A lysine on one of our target's helices sat at the edge of the site, offering a binder both a positive charge and a long hydrocarbon stem to lean on. The target was an ArnR1-like winged helix-turn-helix domain-containing protein from Nitrosopumilaceae, and we began with a helical minibinder of 91 residues.

Here was the target: MDSNSFDSVDYLILASITQGVTKYTSIFKNCKKTNAAKFRDHVNKLEDVNLITIDKSDNWFTRNTNPSIILKDEGKRFVKEHSTKINQEWELFKVKNG

And here was the starting binder: SLSDLAAKKAVKDLKKLLKKIEKFLEKNVDKLDLNDVEDIIVEMAALTDDLAEEHPATKDELYALFDEFNEFANGIKMEIEKIEAERAANN

The two are predicted to dock like this:
């Protein structure tokens, strides 16, 4: 897990969730340097390494693309352990987006 | 006002774009996978959010257009699931 190559998009996803931005498309909008397919790859990677889960029950009938993303216990520990880098990415995002 | 005209134009432009995408999805349903459709829905959701933020006067109209598109696109996802299930059953 900790040897995986995480990039700025991965850290911004985790930072967004930590700041209470938990809806899929809202997090996607924060990630200006990506597209939906690349963003999906990042979300799947974070889910595969057990840091997050996608809450499919949030809107079952629509099967929509705006489910909530939830930090798992391992994700909470990861954010705590890497808080400096996650906070740096969030501060960079805020500066760029006012 | 000019801002009201721009808001009405945003509705017209979004409607035209979403209808073009619906036609594309219908035409290609047997060539698409679920991820292709889901990626398109996410892009259109993000665009609709941006338009609604920029044009609050027509926010409800913009989201109504997206909701209609989303229902249609999820119907396409269900059709893709049916096609994939039929292919798996037939080997």
């Amino acid at each position: 897990m900790d040897s995986n190559s995480f990039d700025s998009v991965d850290y911004l996803i985790l930072a967004s969730i930590t700041q209470g931005v938990t809806k899929y498309t809202s997090i996607f909008k924060n990630c200006k340097k990506t597209n939906a397919a690349k963003f999906r790859d990042h979300v799947n990677k974070l889910e595969d390494v057990n840091l997050i889960t996608i809450d499919k029950s949030d809107n079952w009938f629509t099967r929509n693309t705006n489910p909530s993303i939830i930090l798992k216990d391992e994700g909470k520990r990861f954010v705590k352990e890497h808080s400096t880098k996650i906070n740096q990415e969030w501060e960079l995002f805020k500066v760029k987006n006012g | 006002s000019l801002s009201d005209l721009a808001a009405k134009k945003a509705v017209k432009d979004l409607k035209k774009l979403l209808k073009k995408i619906e036609k594309f999805l219908e035409k290609n349903v047997d060539k698409l996978d679920l991820n292709d459709v889901e990626d398109i829905i996410v892009e259109m959701a993000a665009l609709t959010d941006d338009l609604a933020e920029e044009h609050p006067a027509t926010k409800d109209e913009l989201y109504a257009l997206f909701d209609e598109f989303n229902e249609f696109a999820n119907g396409i996802k269900m059709e893709i699931e049916k096609i994939e299930a039929e292919r798996a059953a037939n080997n």

That lysine was Lys29. The binder's second helix ran past it, across the target's Tyr24, Phe28 and Ala36, to Arg40. All structures and binding changes here were computed, and none was measured. A script edited only the binder, and each mutant was compared with the best design so far, the template.

We began with asparagine 35 to phenylalanine and aspartate 49 to glutamate. Asn35 had rested on the target's Arg40, and Asp49 on its Lys29. Predicted binding after these edits fell sharply. No reliable pose emerged, so we could not say which was responsible.

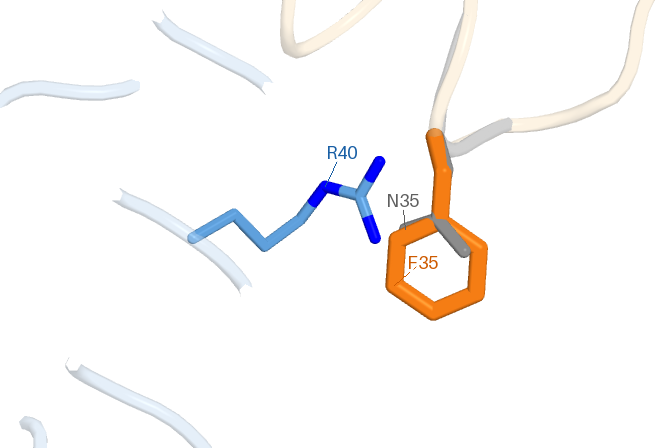
Asparagine 35 to phenylalanine near target Arg40, laid onto the template's pose, with the old side chain gray, the new one orange and target residues blue. Only one of the repeated predictions is pictured each time, with dashes for its possible hydrogen bonds; some don't hold up in repeat predictions, and the text doesn't count them.

The next mutant paired asparagine 35 to phenylalanine, again beside Arg40, with methionine 78 to lysine, which had no lasting target contact. It showed greatly reduced predicted binding, and again no dependable pose. Suspicion fell on the shared phenylalanine, perhaps too bulky for that spot.

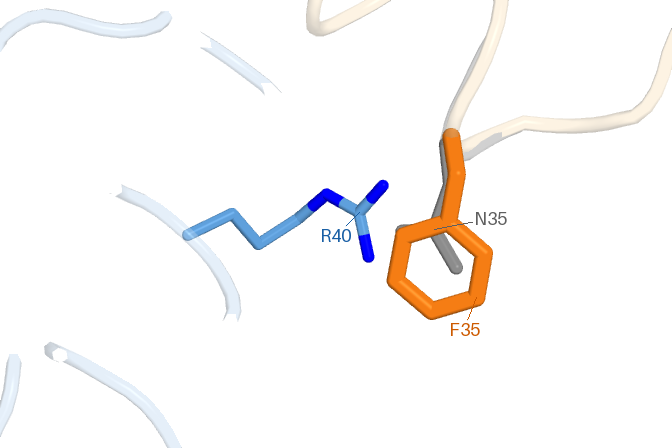
Asparagine 35 to phenylalanine near target Arg40, laid onto the template's pose.

Then came isoleucine 21 to serine, away from the interface, and asparagine 74 to lysine, where the asparagine had hydrogen-bonded to the backbone of the target's Thr62. Under these edits, modelled binding was better, and both entered the template. The pose shifted, with Lys74 just brushing the target's Phe61 and Ser21 making no lasting contact. The contacts alone did not explain the gain.

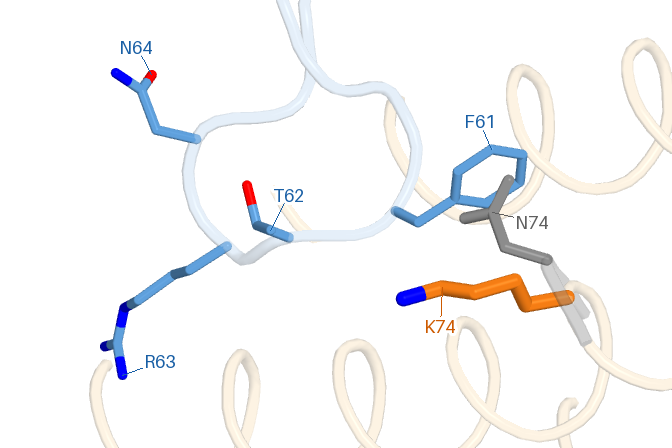
Asparagine 74 to lysine, with target Phe61, Thr62, Arg63 and Asn64.

Next were aspartate 49 to glutamate, against the target's Lys29, and lysine 77 to glycine, which had grazed its Phe61. Predicted binding improved, and we carried both forward. Glu49 kept the packing and added a salt bridge to Lys29, probably thanks to its extra methylene. Gly77 lay lightly against the target's Trp60, and the binder's Ile41 now packed on that ring, so removing the lysine may also have made room.

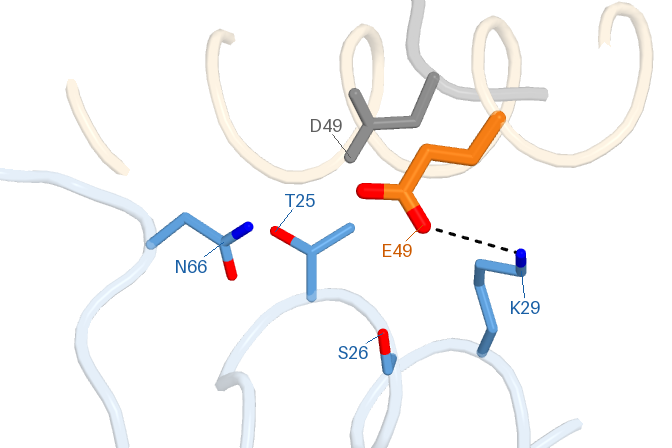
Aspartate 49 to glutamate, with target Thr25, Ser26, Lys29 and Asn66.

We moved to alanine 46 to tryptophan and aspartate 50 to glutamate. Ala46 had nestled against the target's Phe28 and Lys29, and Asp50 had formed a salt bridge with Lys29. This mutant showed much weaker predicted binding and could not be placed with confidence. Glutamate preserved the charge, so crowding by the tryptophan seemed the likelier cause.

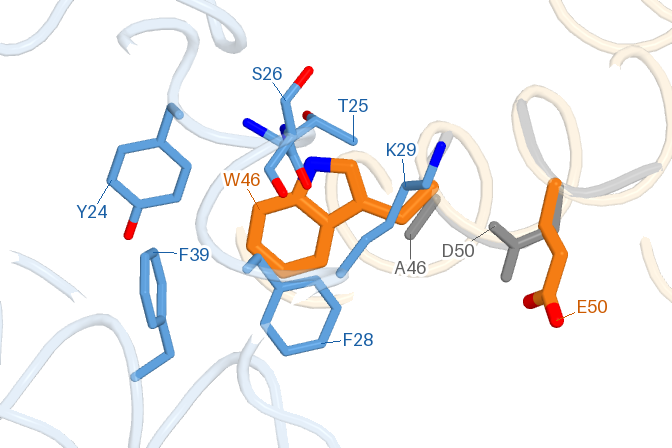
Alanine 46 to tryptophan and aspartate 50 to glutamate around target Phe28 and Lys29, laid onto the template's pose.

Glutamate 43 to aspartate came with glutamate 49 to glutamine. Glu43 had packed on the target's Phe28 and Ala36 and hydrogen-bonded to the Ala36 backbone, while Glu49 had paired with Lys29. Modelled binding was far worse, with no trustworthy pose. Lost reach at 43, lost charge at 49, or both could have been to blame.

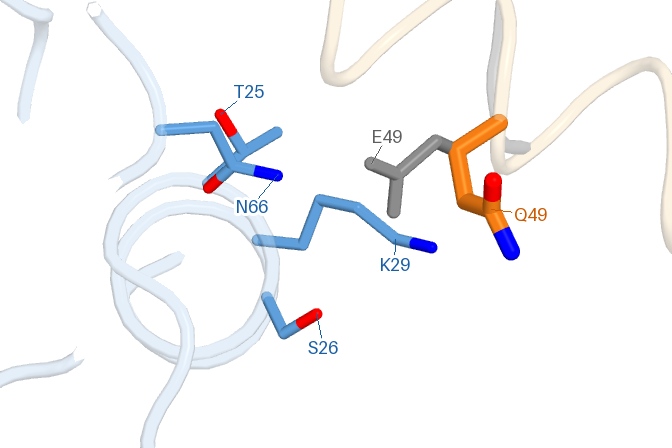
Glutamate 49 to glutamine near target Lys29, laid onto the template's pose.

Now consider leucine 34 to asparagine and isoleucine 41 to leucine. Both old residues had touched the target's Trp60, and Ile41 also its Thr65. Predicted binding dropped. Both replacements still met Trp60, but Leu41 missed Thr65. Branching may have mattered at 41, and a polar amide at 34 was probably a poorer partner for the ring.

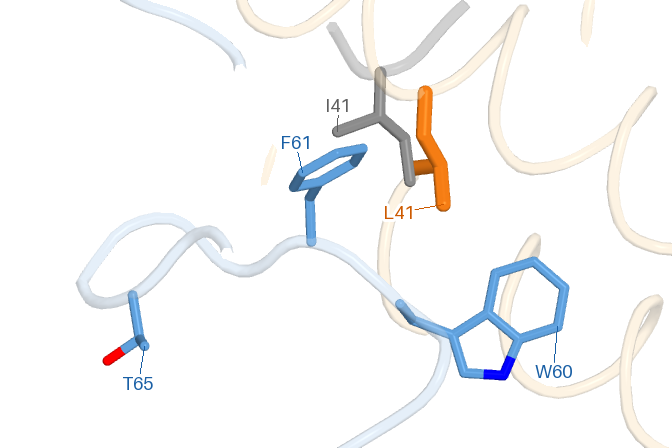
Isoleucine 41 to leucine, with target Trp60, Phe61 and Thr65.

Valine 42 to leucine was joined by glutamate 53 to leucine. Val42 had sat against the target's Tyr24, Phe28 and Ala36, and Glu53 had bridged to Lys29. The mutant showed a large loss of predicted binding. Leu42 kept its neighbours and added the target's Thr25, while Leu53 hardly reached Lys29. Apparently the extra packing either crowded the patch or could not repay the lost salt bridge.

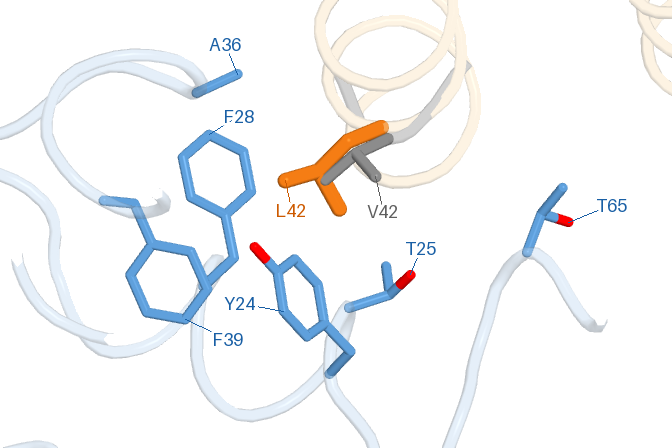
Valine 42 to leucine, with target Tyr24, Thr25, Phe28 and Ala36.

Then we had glutamate 49 to tyrosine, at the Lys29 salt bridge, and glycine 77 to leucine, at the edge of the target's Trp60. Under this pair, modelled binding was worse. Tyr49 lay on the target's Thr25 and Lys29 without a charge to offer. Leu77 skimmed Thr65, and the binder's Ile41 lost Trp60, suggesting that bulk at 77 disturbed the packing there.

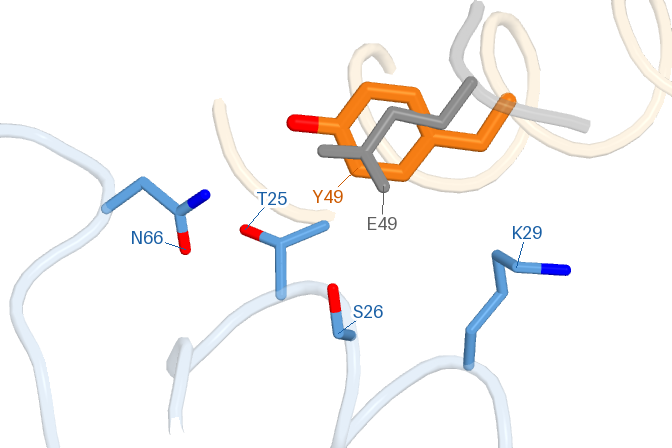
Glutamate 49 to tyrosine, with target Thr25, Ser26, Lys29 and Asn66.

Another mutant combined glutamate 49 to lysine, facing the target's Lys29, with glutamate 81 to glutamine, which had rested on its Trp60. Predicted binding fell steeply, and no credible pose remained. Repulsion between the lysines was a natural explanation, though the edit at 81 may have contributed.

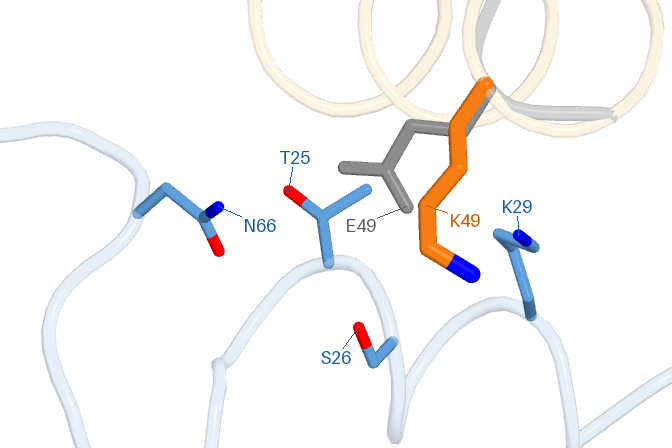
Glutamate 49 to lysine near target Lys29, laid onto the template's pose.

On the third helix came lysine 74 to glutamate and methionine 78 to arginine. By now Lys74 packed on the target's Trp60 and hydrogen-bonded with it and with the Arg63 backbone, while Met78 lay on Phe61. The mutant showed greatly reduced predicted binding. Glu74 packed only on Phe61, and Arg78 found no stable partner. A carboxylate cannot donate hydrogen bonds as lysine does, and arginine probably suited the aromatic surface less than methionine.

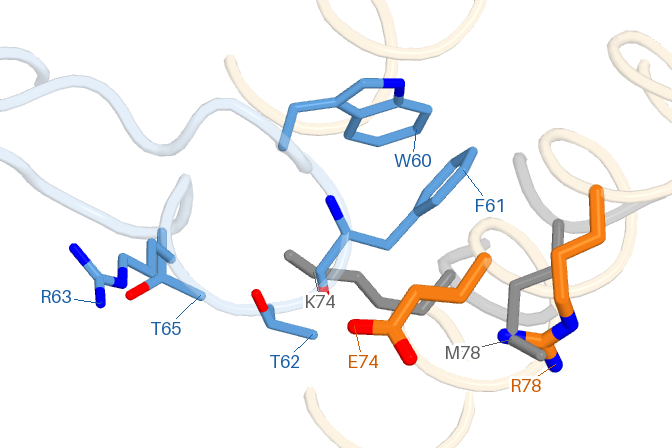
Lysine 74 to glutamate and methionine 78 to arginine, with target Trp60, Phe61 and Arg63.

Aspartate 39 to glycine accompanied lysine 74 to leucine. Asp39 had touched the target's Ala36 and Ala37 and bridged to Arg40, while Lys74 had held Trp60 and Arg63. Modelled binding was far worse, without a reliable pose. Both edits removed polar anchors, and glycine may also have loosened the helix.

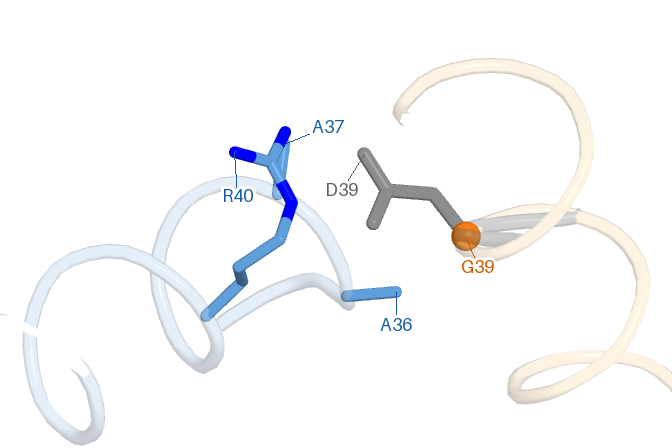
Aspartate 39 to glycine near target Ala36, Ala37 and Arg40, laid onto the template's pose.

Next came glutamate 43 to glutamine and alanine 46 to asparagine. Both old residues had touched the target's Phe28, with Glu43 also bonding to Ala36 and Ala46 meeting Lys29. Predicted binding dropped sharply, and the pose was uncertain. Glutamine kept the length but not the charge, and asparagine may have been too large for its space.

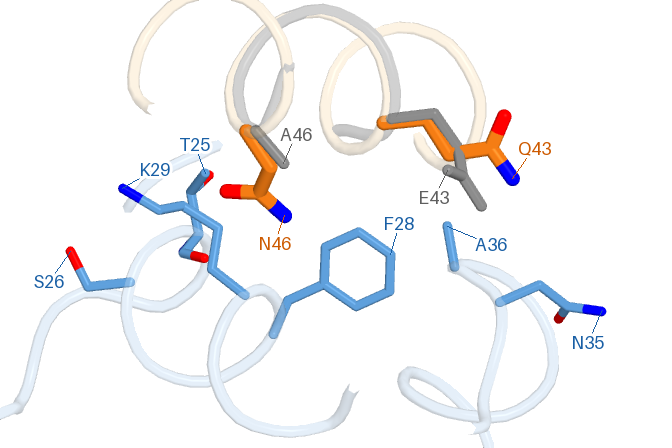
Glutamate 43 to glutamine and alanine 46 to asparagine near target Phe28, Lys29 and Ala36, laid onto the template's pose.

Leucine 17 to lysine and asparagine 70 to leucine changed positions with no persistent target contact. The mutant showed improved predicted binding and became the template. Lys17 stayed off the interface, Leu70 just grazed the target's Thr65, and the binder's Lys74 gained a hydrogen bond to the Trp60 backbone. The benefit may have been indirect, perhaps a better-seated third helix.

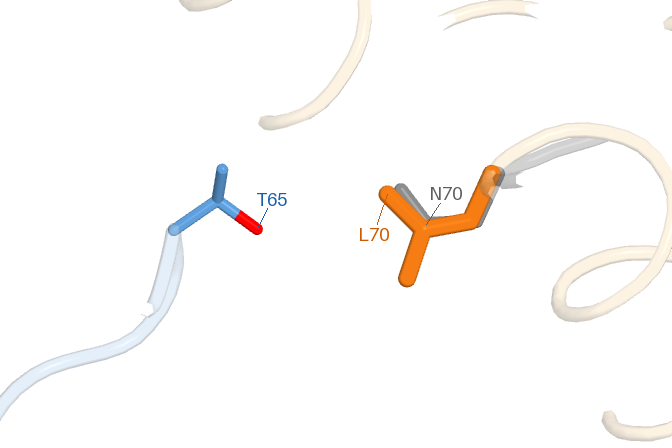
Asparagine 70 to leucine, with target Thr65.

Isoleucine 41 to methionine, against the target's Trp60 and Thr65, was paired with glutamate 43 to tyrosine, against its Phe28 and Ala36. Under these edits, modelled binding was much worse. Met41 traded Thr65 for Phe61, and Tyr43 scarcely met Phe28 and lacked the backbone hydrogen bond. The binder's Val42 also lost Ala36, and its Lys74 stopped packing on Trp60, suggesting a wider misfit.

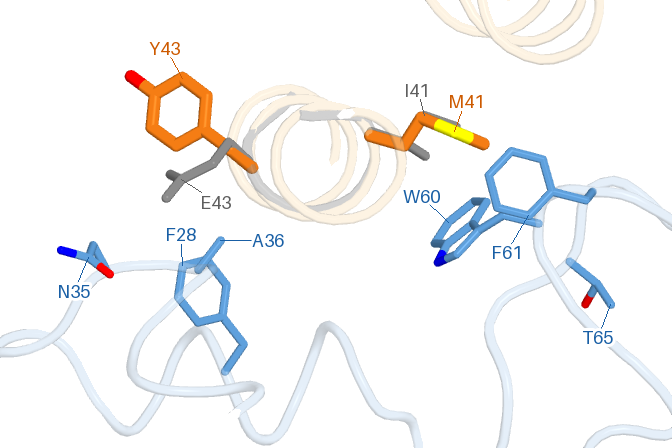
Isoleucine 41 to methionine and glutamate 43 to tyrosine, with target Phe28, Ala36, Trp60, Phe61 and Thr65.

Then came asparagine 35 to phenylalanine, beside the target's Arg40, with glutamate 49 to aspartate, at Lys29. Predicted binding fell heavily. Both replacements still packed on their partners, but the shorter Asp49 made no salt bridge. Elsewhere the binder's Lys74 picked up Phe61, while its Val37 lost Trp60 and its Glu38 lost salt bridges to Lys56 and Arg63. Phe35 may have nudged that end of the helix.

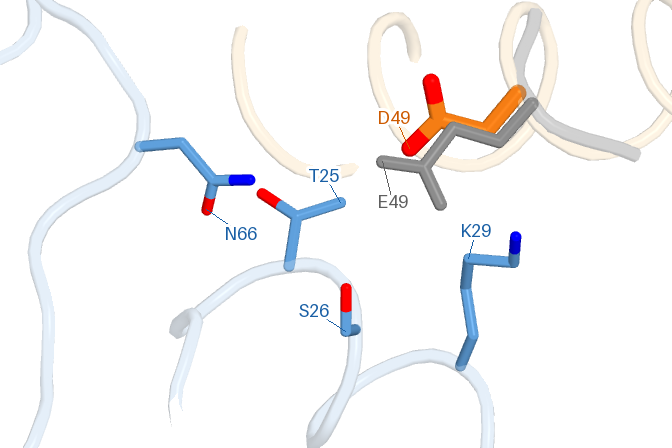
Glutamate 49 to aspartate, with target Thr25, Ser26, Lys29 and Asn66.

Leucine 34 to methionine came with glutamate 38 to arginine. Both old residues had packed on the target's Trp60, and Glu38 had also touched Thr65 and bridged to Lys56 and Arg63. This mutant showed far weaker predicted binding. Met34 moved to Phe61, Arg38 kept only Trp60, and the binder's Val37, Ile41 and Lys74 each lost an interaction with that tryptophan. A positive charge among basic neighbours probably unsettled the region.

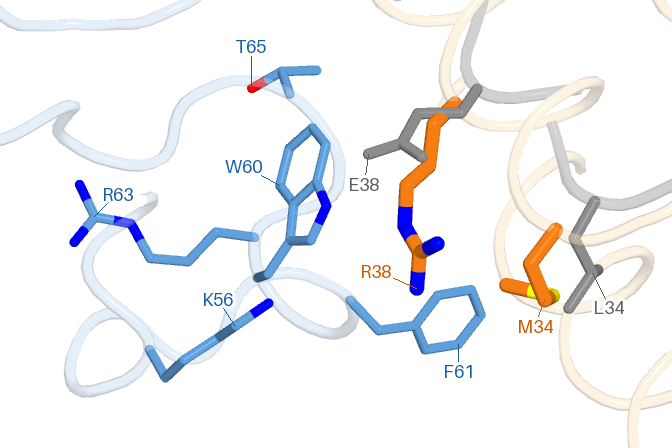
Glutamate 38 to arginine and leucine 34 to methionine, with target Lys56, Trp60, Phe61, Arg63 and Thr65.

We turned to alanine 46 to tyrosine, against the target's Phe28 and Lys29, and glutamate 49 to asparagine, at the Lys29 salt bridge. Modelled binding was far worse, and no convincing pose appeared. The ring probably did not fit, and the short, neutral asparagine could not replace the charge.

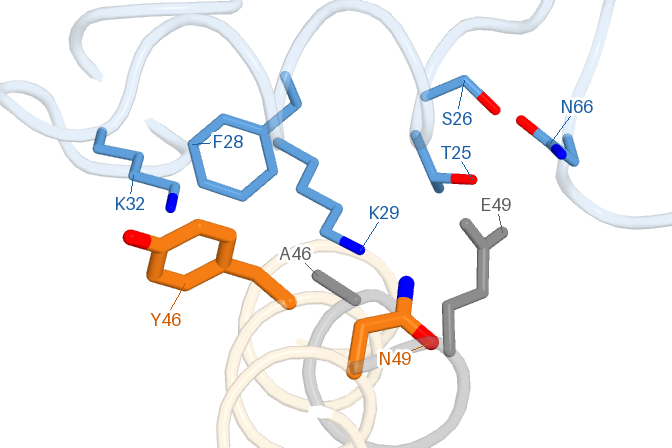
Alanine 46 to tyrosine and glutamate 49 to asparagine near target Phe28 and Lys29, laid onto the template's pose.

Those same positions, facing Phe28 and Lys29, also received alanine 46 to serine and glutamate 49 to proline. Predicted binding decreased. Ser46 kept the alanine's contacts, consistent with a space for small residues. Pro49 no longer held the target, and the binder's Glu53 lost its bridge to Lys29, perhaps because proline distorted the helix.

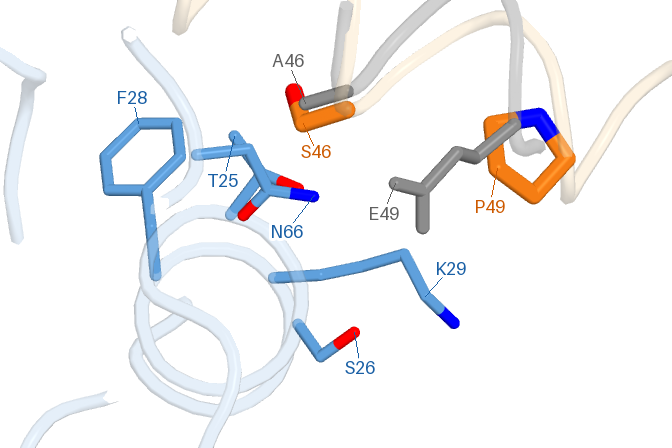
Alanine 46 to serine and glutamate 49 to proline, with target Thr25, Phe28 and Lys29.

The best design was therefore the template carrying Lys17, Ser21, Glu49, Leu70, Lys74 and Gly77. Its predicted binding was far better than the start's, with a confidently modelled interface.

Here was its sequence: SLSDLAAKKAVKDLKKKLKKSEKFLEKNVDKLDLNDVEDIIVEMAALTEDLAEEHPATKDELYALFDEFLEFAKGIGMEIEKIEAERAANN

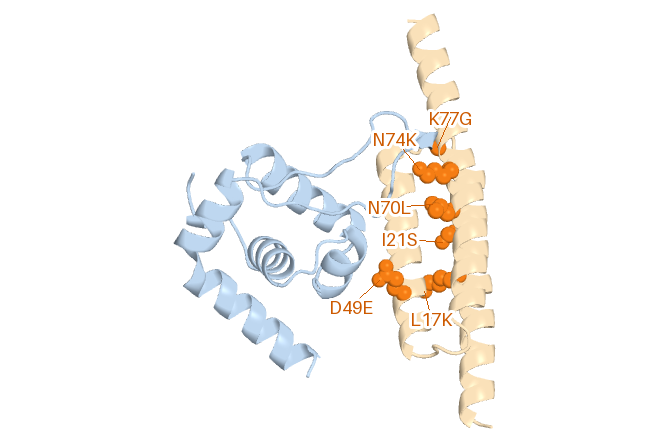
The final complex, with the target pale blue, the binder pale orange and side chains that differ from the start as orange spheres.

So what did this target want? Edits always came in pairs, so each preference was an inference. The predictions favored acids facing its basic residues: binder Glu49, Asp50 and Glu53 around Lys29, Asp39 at Arg40, and Glu38 at Lys56 and Arg63. Against the target's Phe28, they favored a compact valine at 42, a small alanine at 46, and a glutamate at 43 that reached the Ala36 backbone. Around its Trp60 and Phe61, they favored nonpolar packing from binder Leu34, Val37, Ile41 and Met78, supported by Glu81, with hydrogen bonds from Lys74 and little bulk at 77.

They disfavored designs with aromatic rings at binder positions 35, 43 or 46, with reversed charges at 38, 49 or 74, or with the interface acids shortened or neutralized.